# A helical minibinder against exosome component csl4

The target was exosome complex component csl4 from Schizosaccharomyces pombe.

Target sequence: MNLVLPGQVVARGAPNGEGTVKRGDYIISTRTGIFDPEKNSVTYPRKVEETAVLPNVGSIVLARVSRINARQATVNISVVDDVCTKDEFQGVIHVQDIRATEKNKVKVQNSFRPGDIVRALVISLGDGSSYFLTTARNDLGVIFAQSSETGEQMFPVDYQHMQTKSGYTEMRKCAKPILDE

Starting binder sequence: SSVAGQAERIYEEAKAALEEIEKAGKVTDEQKEQAQDLKNQLKGLKKGIKENAEPTEKNHYIMMGIRALLLKVKADLERLLREIEANQ

In silico complex, binder last:
Amino acid sequence: MNLVLPGQVVARGAPNGEGTVKRGDYIISTRTGIFDPEKNSVTYPRKVEETAVLPNVGSIVLARVSRINARQATVNISVVDDVCTKDEFQGVIHVQDIRATEKNKVKVQNSFRPGDIVRALVISLGDGSSYFLTTARNDLGVIFAQSSETGEQMFPVDYQHMQTKSGYTEMRKCAKPILDE
Amino acid sequence: SSVAGQAERIYEEAKAALEEIEKAGKVTDEQKEQAQDLKNQLKGLKKGIKENAEPTEKNHYIMMGIRALLLKVKADLERLLREIEANQ
């Protein structure tokens, strides 16, 4: 898929289509969208051609924590393998799947809070109502949260702590990203 | 492409969805409120990209979070747009 931006030249020498203008011999995009060279159009991606993307075992997902208890965190999945899903899916991270080590010391409330955004791995298609997820890898866990004390946005600073710009810290099970070159 | 470049691309995709929502003729009060909230989030995230553009280790972690949030906001905007288009 070729995303184009407003002001980008996308074609020459033909009538323009939806989402473009003709300036001299150039066809110029007037908006952000996907260029269709057959119609010389730039249109916002429609979901008509997309099959519903479903979580599968081995998928990396982004999800928001909706609720927690002593045994698990329940999350709403909205991104699967970097593709935004049409619908949200429910997931569960059981306390035993939060960390790979020191599992007896893990507490759900020190790992996740409602509203957190979590990067997780699907380990099971679940029980028909929820996918089962793990954050028991260094690159999985909370990637964004808001402080319960100050309301400020927090970002991970190490594997156990998130910090606001003002310096407040809270415990979470944080994701350490794998850097792309 | 860098994480910052990825975030900028996702921002532009989310912005395109928001622009389509703003052009829609028939929108409920609840949908208008949701769109305004997402618009505010998108503005804050765009500001966040600019403020954290310097390539430091700390800013890299912040930018990863911004990228993930932009994906979430984009997903929400696309979902809202589909709801609105279904009612036209």

All structures and binding effects described here were predicted by computation rather than measured in a laboratory.

## Candidate 1: A17W

A17W, in binder helix 1, was predicted to diminish binding. The starting design had no reliable placement on the target, and exchanging a methyl group for a bulky indole did not supply one. The starting design remained the incumbent.

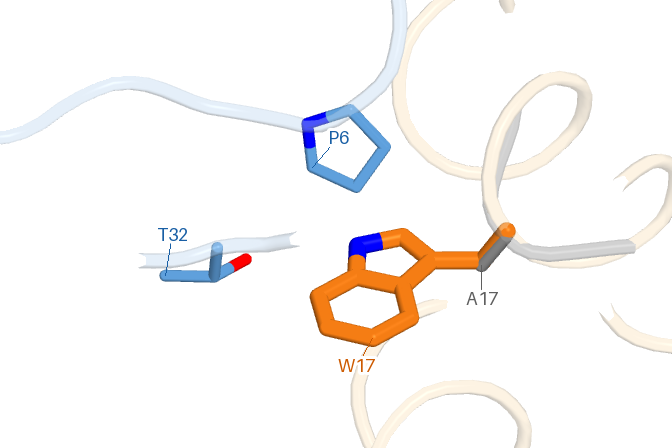
A17W near target P6 and T32, with the old binder overlaid on the new pose, the old side chain gray, the new one orange and target residues blue. Throughout, dashed lines are the polar contacts of just the one model drawn; the discussion ignores those that don't recur across predictions.

## Candidate 2: E12N

E12N, also in helix 1, left predicted binding about the same. Removing this negative charge left the binder's position unsettled, and the substitution was not kept.

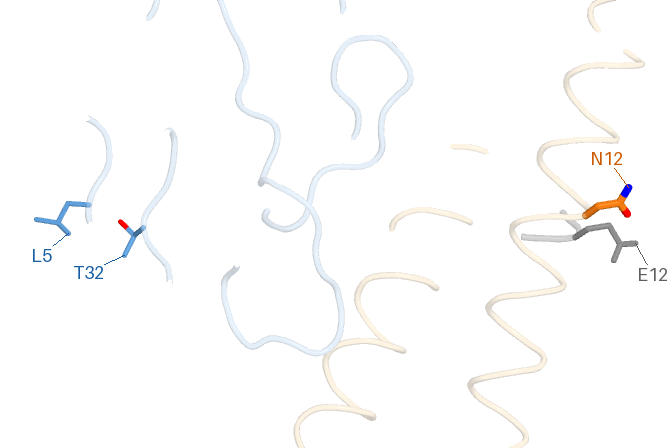
E12N beside target L5 and T32.

## Candidate 3: A68L

With A68L in helix 3, the design was expected to be a weaker binder. Leucine demands more room than alanine, but the complex was too uncertain to establish crowding as the cause. Alanine stayed.

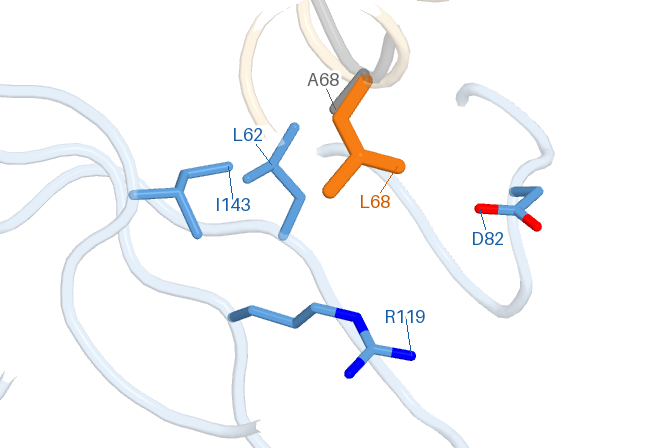
A68L among target L62, D82, R119 and I143, with the old binder overlaid on the new pose.

## Candidate 4: N52Q and R79K

N52Q in helix 2 and R79K in helix 3 were together predicted to diminish binding. Both preserved the side chain's chemical class, and no dependable contacts explained the loss. The pair was dropped.

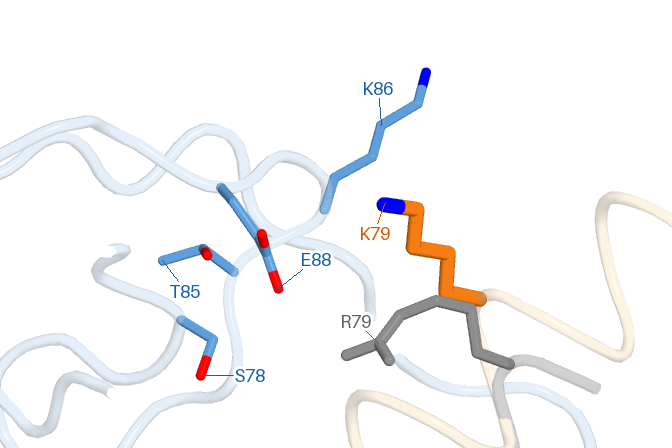
R79K near target S78, T85, K86 and E88.

## Candidate 5: A16P

A16P in helix 1 was expected to give a weaker binder and was discarded. Proline lacks the backbone hydrogen that a helix uses for bonding, so distortion was a plausible cause, although the binding geometry remained unresolved.

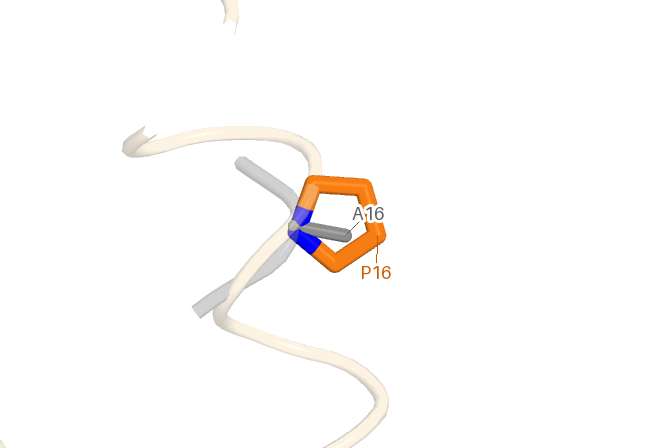
A16P with the old binder overlaid on the new pose and no target residue near enough to draw.

## Candidate 6: E20D

E20D in helix 1 made no appreciable difference to predicted binding. The acidic side chain became shorter, the placement stayed uncertain, and the incumbent stood.

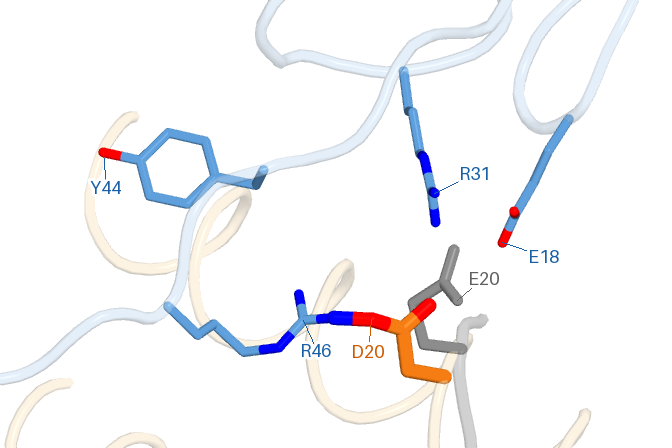
E20D near target E18, R31, Y44 and R46.

## Candidate 7: R67K and L69M

With R67K and L69M, both in helix 3, the modelled interface improved greatly. The binder now had a well-defined position, in which M69 rested against target strand residues I117 and F144, while binder K67 found no lasting partner.

Methionine's flexible, unbranched chain may have suited this hydrophobic surface, but neither substitution was tested alone, so the gain belonged to the pair. This candidate became the incumbent.

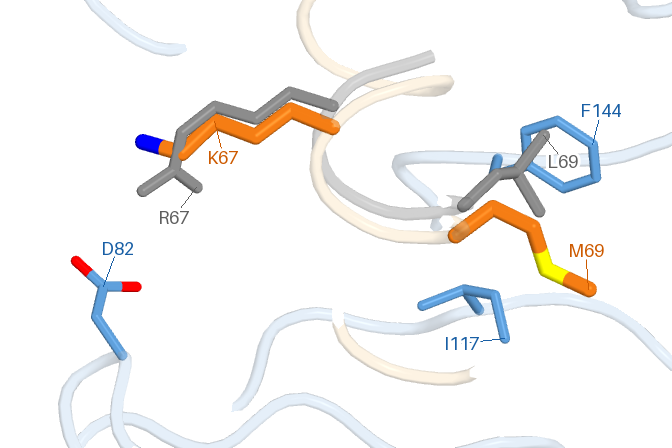
L69M and R67K with target D82, I117 and F144.

## Candidate 8: I62W

I62W in helix 3 was predicted to diminish binding severely. Isoleucine had lain against target F155, with its backbone hydrogen-bonded to target Q153. Tryptophan touched target F155 and K165 but lost that bond, and binder N52 and N59 both lost their hydrogen bonds to K165. The large ring probably disrupted this polar network, and isoleucine was retained.

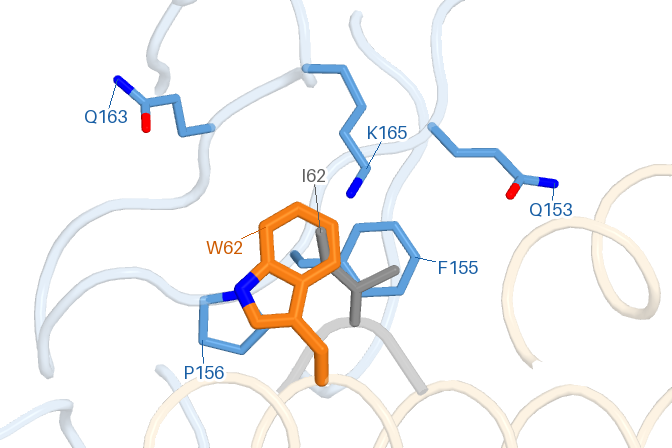
I62W among target Q153, F155, P156, Q163 and K165.

## Candidate 9: R9Y and G65F

Combining R9Y in helix 1 with G65F in helix 3 made the modelled interface deteriorate sharply. Binder R9 had held no persistent contact, whereas G65 had grazed target I143, F144 and Q153. Afterwards the binder could no longer be placed reliably. Crowding at position 65 was a reasonable suspicion, though the pair could not isolate it. Neither substitution was kept.

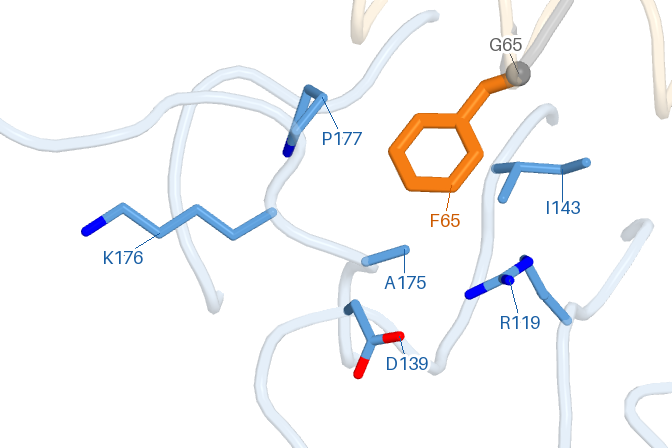
G65F near target R119, D139, I143 and K176, with the old binder overlaid on the new pose.

## Candidate 10: R9S

Predicted binding was essentially unchanged by R9S in helix 1. Neither arginine nor serine engaged the target consistently, which probably explained the tolerance. Elsewhere, binder E20 gained a salt bridge to target R46, while binder K23 brought a like charge near the same arginine. The incumbent stayed.

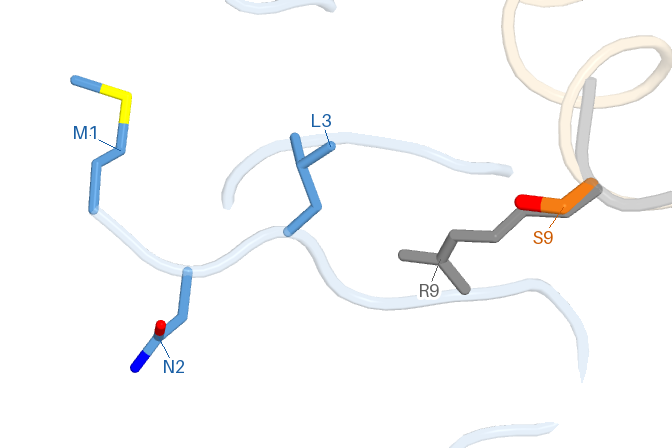
R9S beside target M1, N2 and L3.

## Candidate 11: M69Y

M69Y in helix 3 was expected to bind about as well as the incumbent. Tyrosine covered target I117 and F144 as methionine had, suggesting that this patch accepted either an aromatic ring or a flexible hydrophobic chain. Methionine was carried forward.

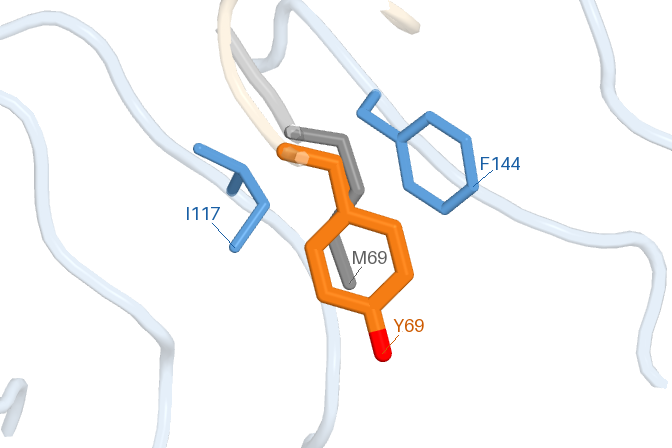
M69Y with target I117 and F144.

## Candidate 12: G65T

G65T in helix 3 was expected to produce a far weaker binder. Glycine had made glancing contact with target I143, F144 and Q153; with threonine, no trustworthy placement remained. This single substitution, consistent with the earlier pair containing G65F, suggested that the helix approached the target too closely here to admit a bulky side chain. Glycine stayed.

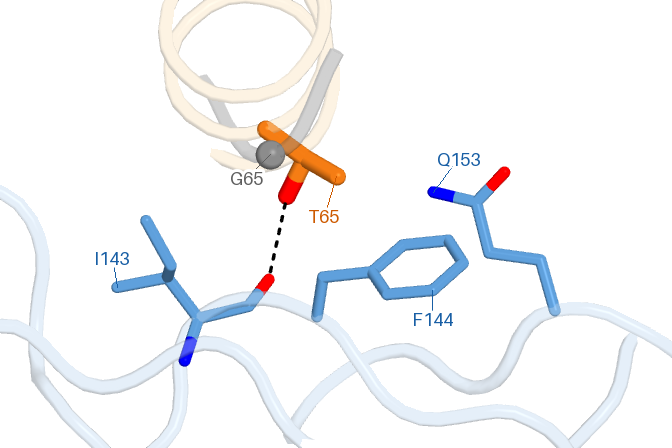
G65T beside target I143, F144 and Q153.

## Candidate 13: K58Q

K58Q in helix 3 was predicted to boost binding. Lysine had pressed against target F155 and K165, and glutamine kept only the F155 contact. Removing a positive charge beside a target lysine plausibly relieved repulsion. Farther away, binder E12 gained a hydrogen bond to target T32, while binder M64 lost contact with target P177. The candidate became the incumbent.

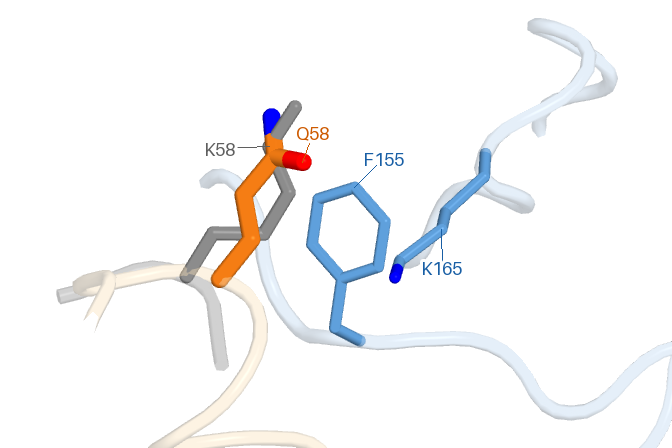
K58Q with target F155 and K165.

## Candidate 14: I66F

With I66F in helix 3, the modelled interface deteriorated. Phenylalanine made fuller contact with target F144 and Q153, which isoleucine had only brushed. However, binder H60 parted from target L179, and binder K72 from target I117. The ring may have gained local contact by unsettling the rest of the helix, and it was not adopted.

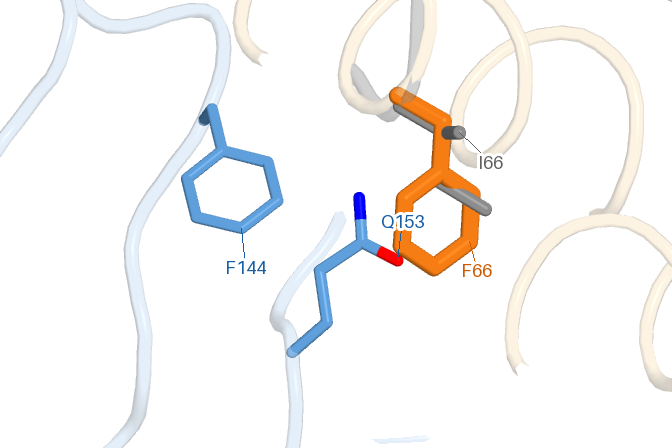
I66F beside target F144 and Q153.

## Candidate 15: L45F and Q58W

L45F in helix 2 and Q58W in helix 3 were jointly predicted to diminish binding greatly. Binder L45 had lightly touched target F144, and binder Q58 had leaned on target F155. With both enlarged, the complex lost its defined arrangement. Excess bulk was a possible cause, but it could not be assigned to either site. Both substitutions were dropped.

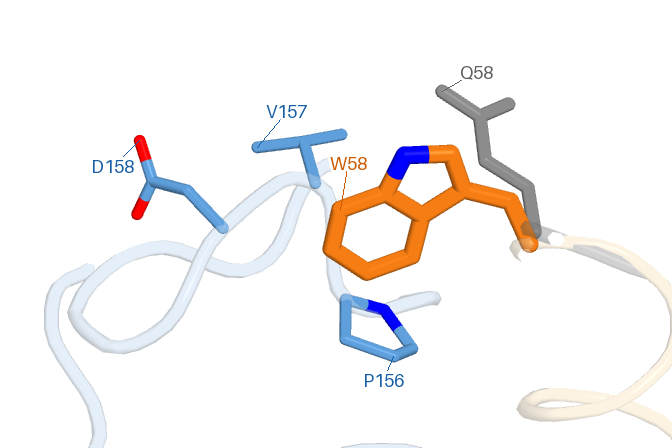
Q58W near target P156, V157 and D158, with the old binder overlaid on the new pose.

## Candidate 16: K72I

K72I in helix 3 was expected to make a stronger binder. Lysine had touched target I117 and R64, holding its positive charge close to the arginine's. Isoleucine kept I117, left R64 and reached target L62, apparently trading repulsion for hydrophobic packing.

Binder L45 also settled against target F144, binder M64 regained target P177, and binder K67 formed a salt bridge with target D82. Although helix 1 lost contacts with target T32 and Y44, this candidate became the incumbent.

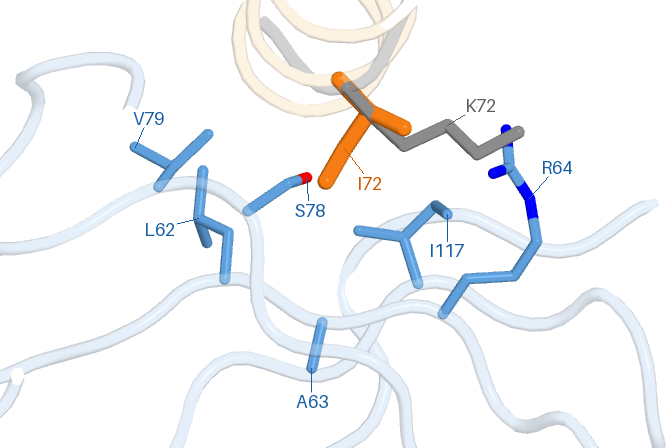
K72I among target L62, R64, V79 and I117.

## Candidate 17: Y61L

Y61L in helix 3 left the modelled interface about as favorable as before. Tyrosine had contacted target P156, K176 and L179, with hydrogen bonds to K176 and the backbone of target P177. Leucine lacked those bonds but nestled against target F155, P156 and P177. That packing, or new helix 1 contacts with target R31 and T32, may have compensated. Tyrosine was retained.

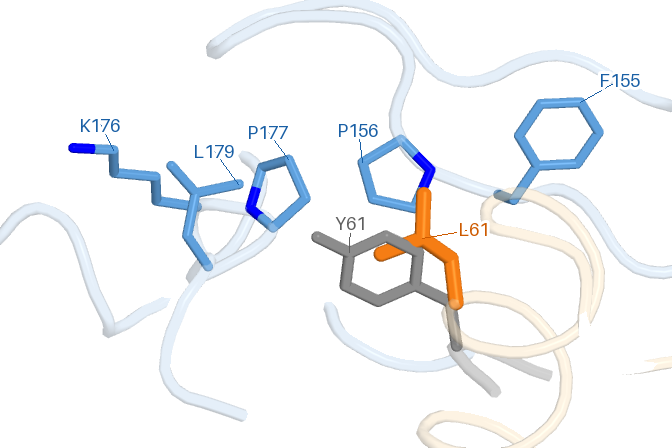
Y61L among target F155, P156, K176, P177 and L179.

## Candidate 18: H60Y

H60Y in helix 3 had little effect on predicted binding. Both rings lay against target L179, suggesting that either could serve there. Binder E20 gained a salt bridge to target R46 as binder K67 lost its bridge to target D82. The incumbent remained.

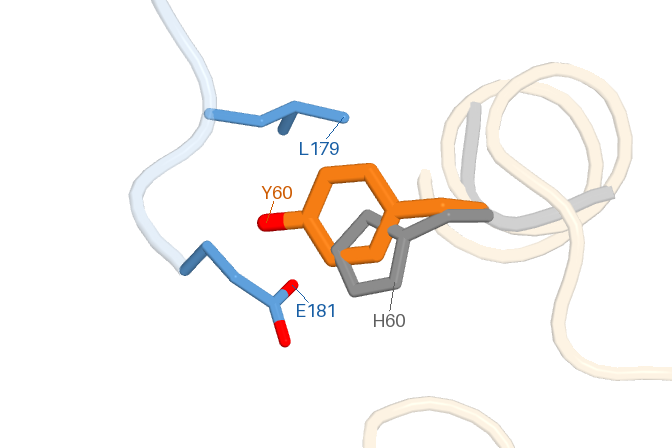
H60Y beside target L179 and E181.

## Candidate 19: N52D and R82Q

N52D in helix 2 with R82Q in helix 3 was expected to give a slightly weaker binder. Despite its complementary charge, aspartate lost asparagine's hydrogen bond to target K165, and binder N59 lost its bond there too. Glutamine stayed against target K86 but exchanged arginine's hydrogen bond to that backbone for one to target E50. The two effects could not be separated, and neither substitution was kept.

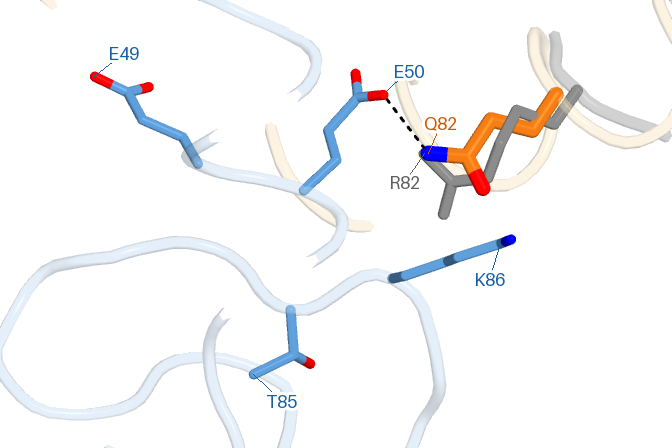
R82Q near target E49, E50, T85 and K86.

## The design with K58Q, R67K, L69M and K72I

The best design overall was candidate 16. It had a confidently modelled interface and was expected to be a far stronger binder than the starting design.

Final binder sequence: SSVAGQAERIYEEAKAALEEIEKAGKVTDEQKEQAQDLKNQLKGLKKGIKENAEPTEQNHYIMMGIKAMLLIVKADLERLLREIEANQ

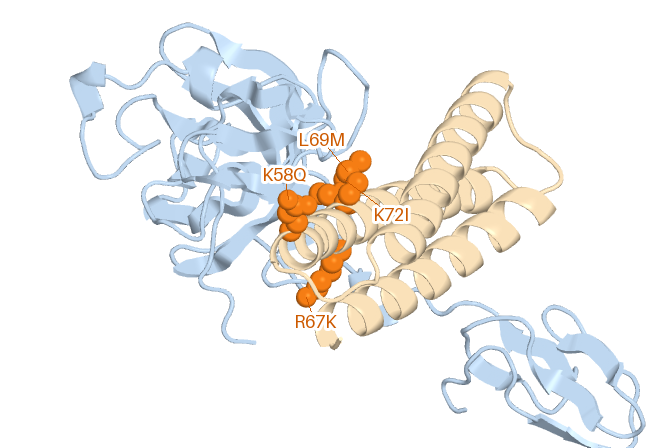
The whole final complex, with the target pale blue, the binder pale orange and side chains that differ from the start as orange spheres.

## What the predictions favored for csl4

The predictions favored an interface carried by binder helix 3, with a hydrophobic face against the target's strands. Binder A68, M69, L71 and I72 together covered target L62, V79, I117, I143 and F144. Position 69 accepted methionine or tyrosine, position 61 tyrosine or leucine, and position 60 histidine or tyrosine. The fit was stricter near target Q153, where glycine was preferred at binder position 65 and isoleucine at 62 and 66.

Polar contacts surrounded this core. Binder N52 and N59 offered amides to target K165, while binder K67, D76, R79 and E85 formed salt bridges with target D82, R64, E88 and R46, respectively, although their individual contributions were not established.

The features to avoid were added bulk at binder positions 62, 65 and 66, proline within helix 1, and lysine facing the target's positive charges. The predictions instead favored neutral glutamine at position 58, near target K165, and hydrophobic isoleucine at position 72, near target R64.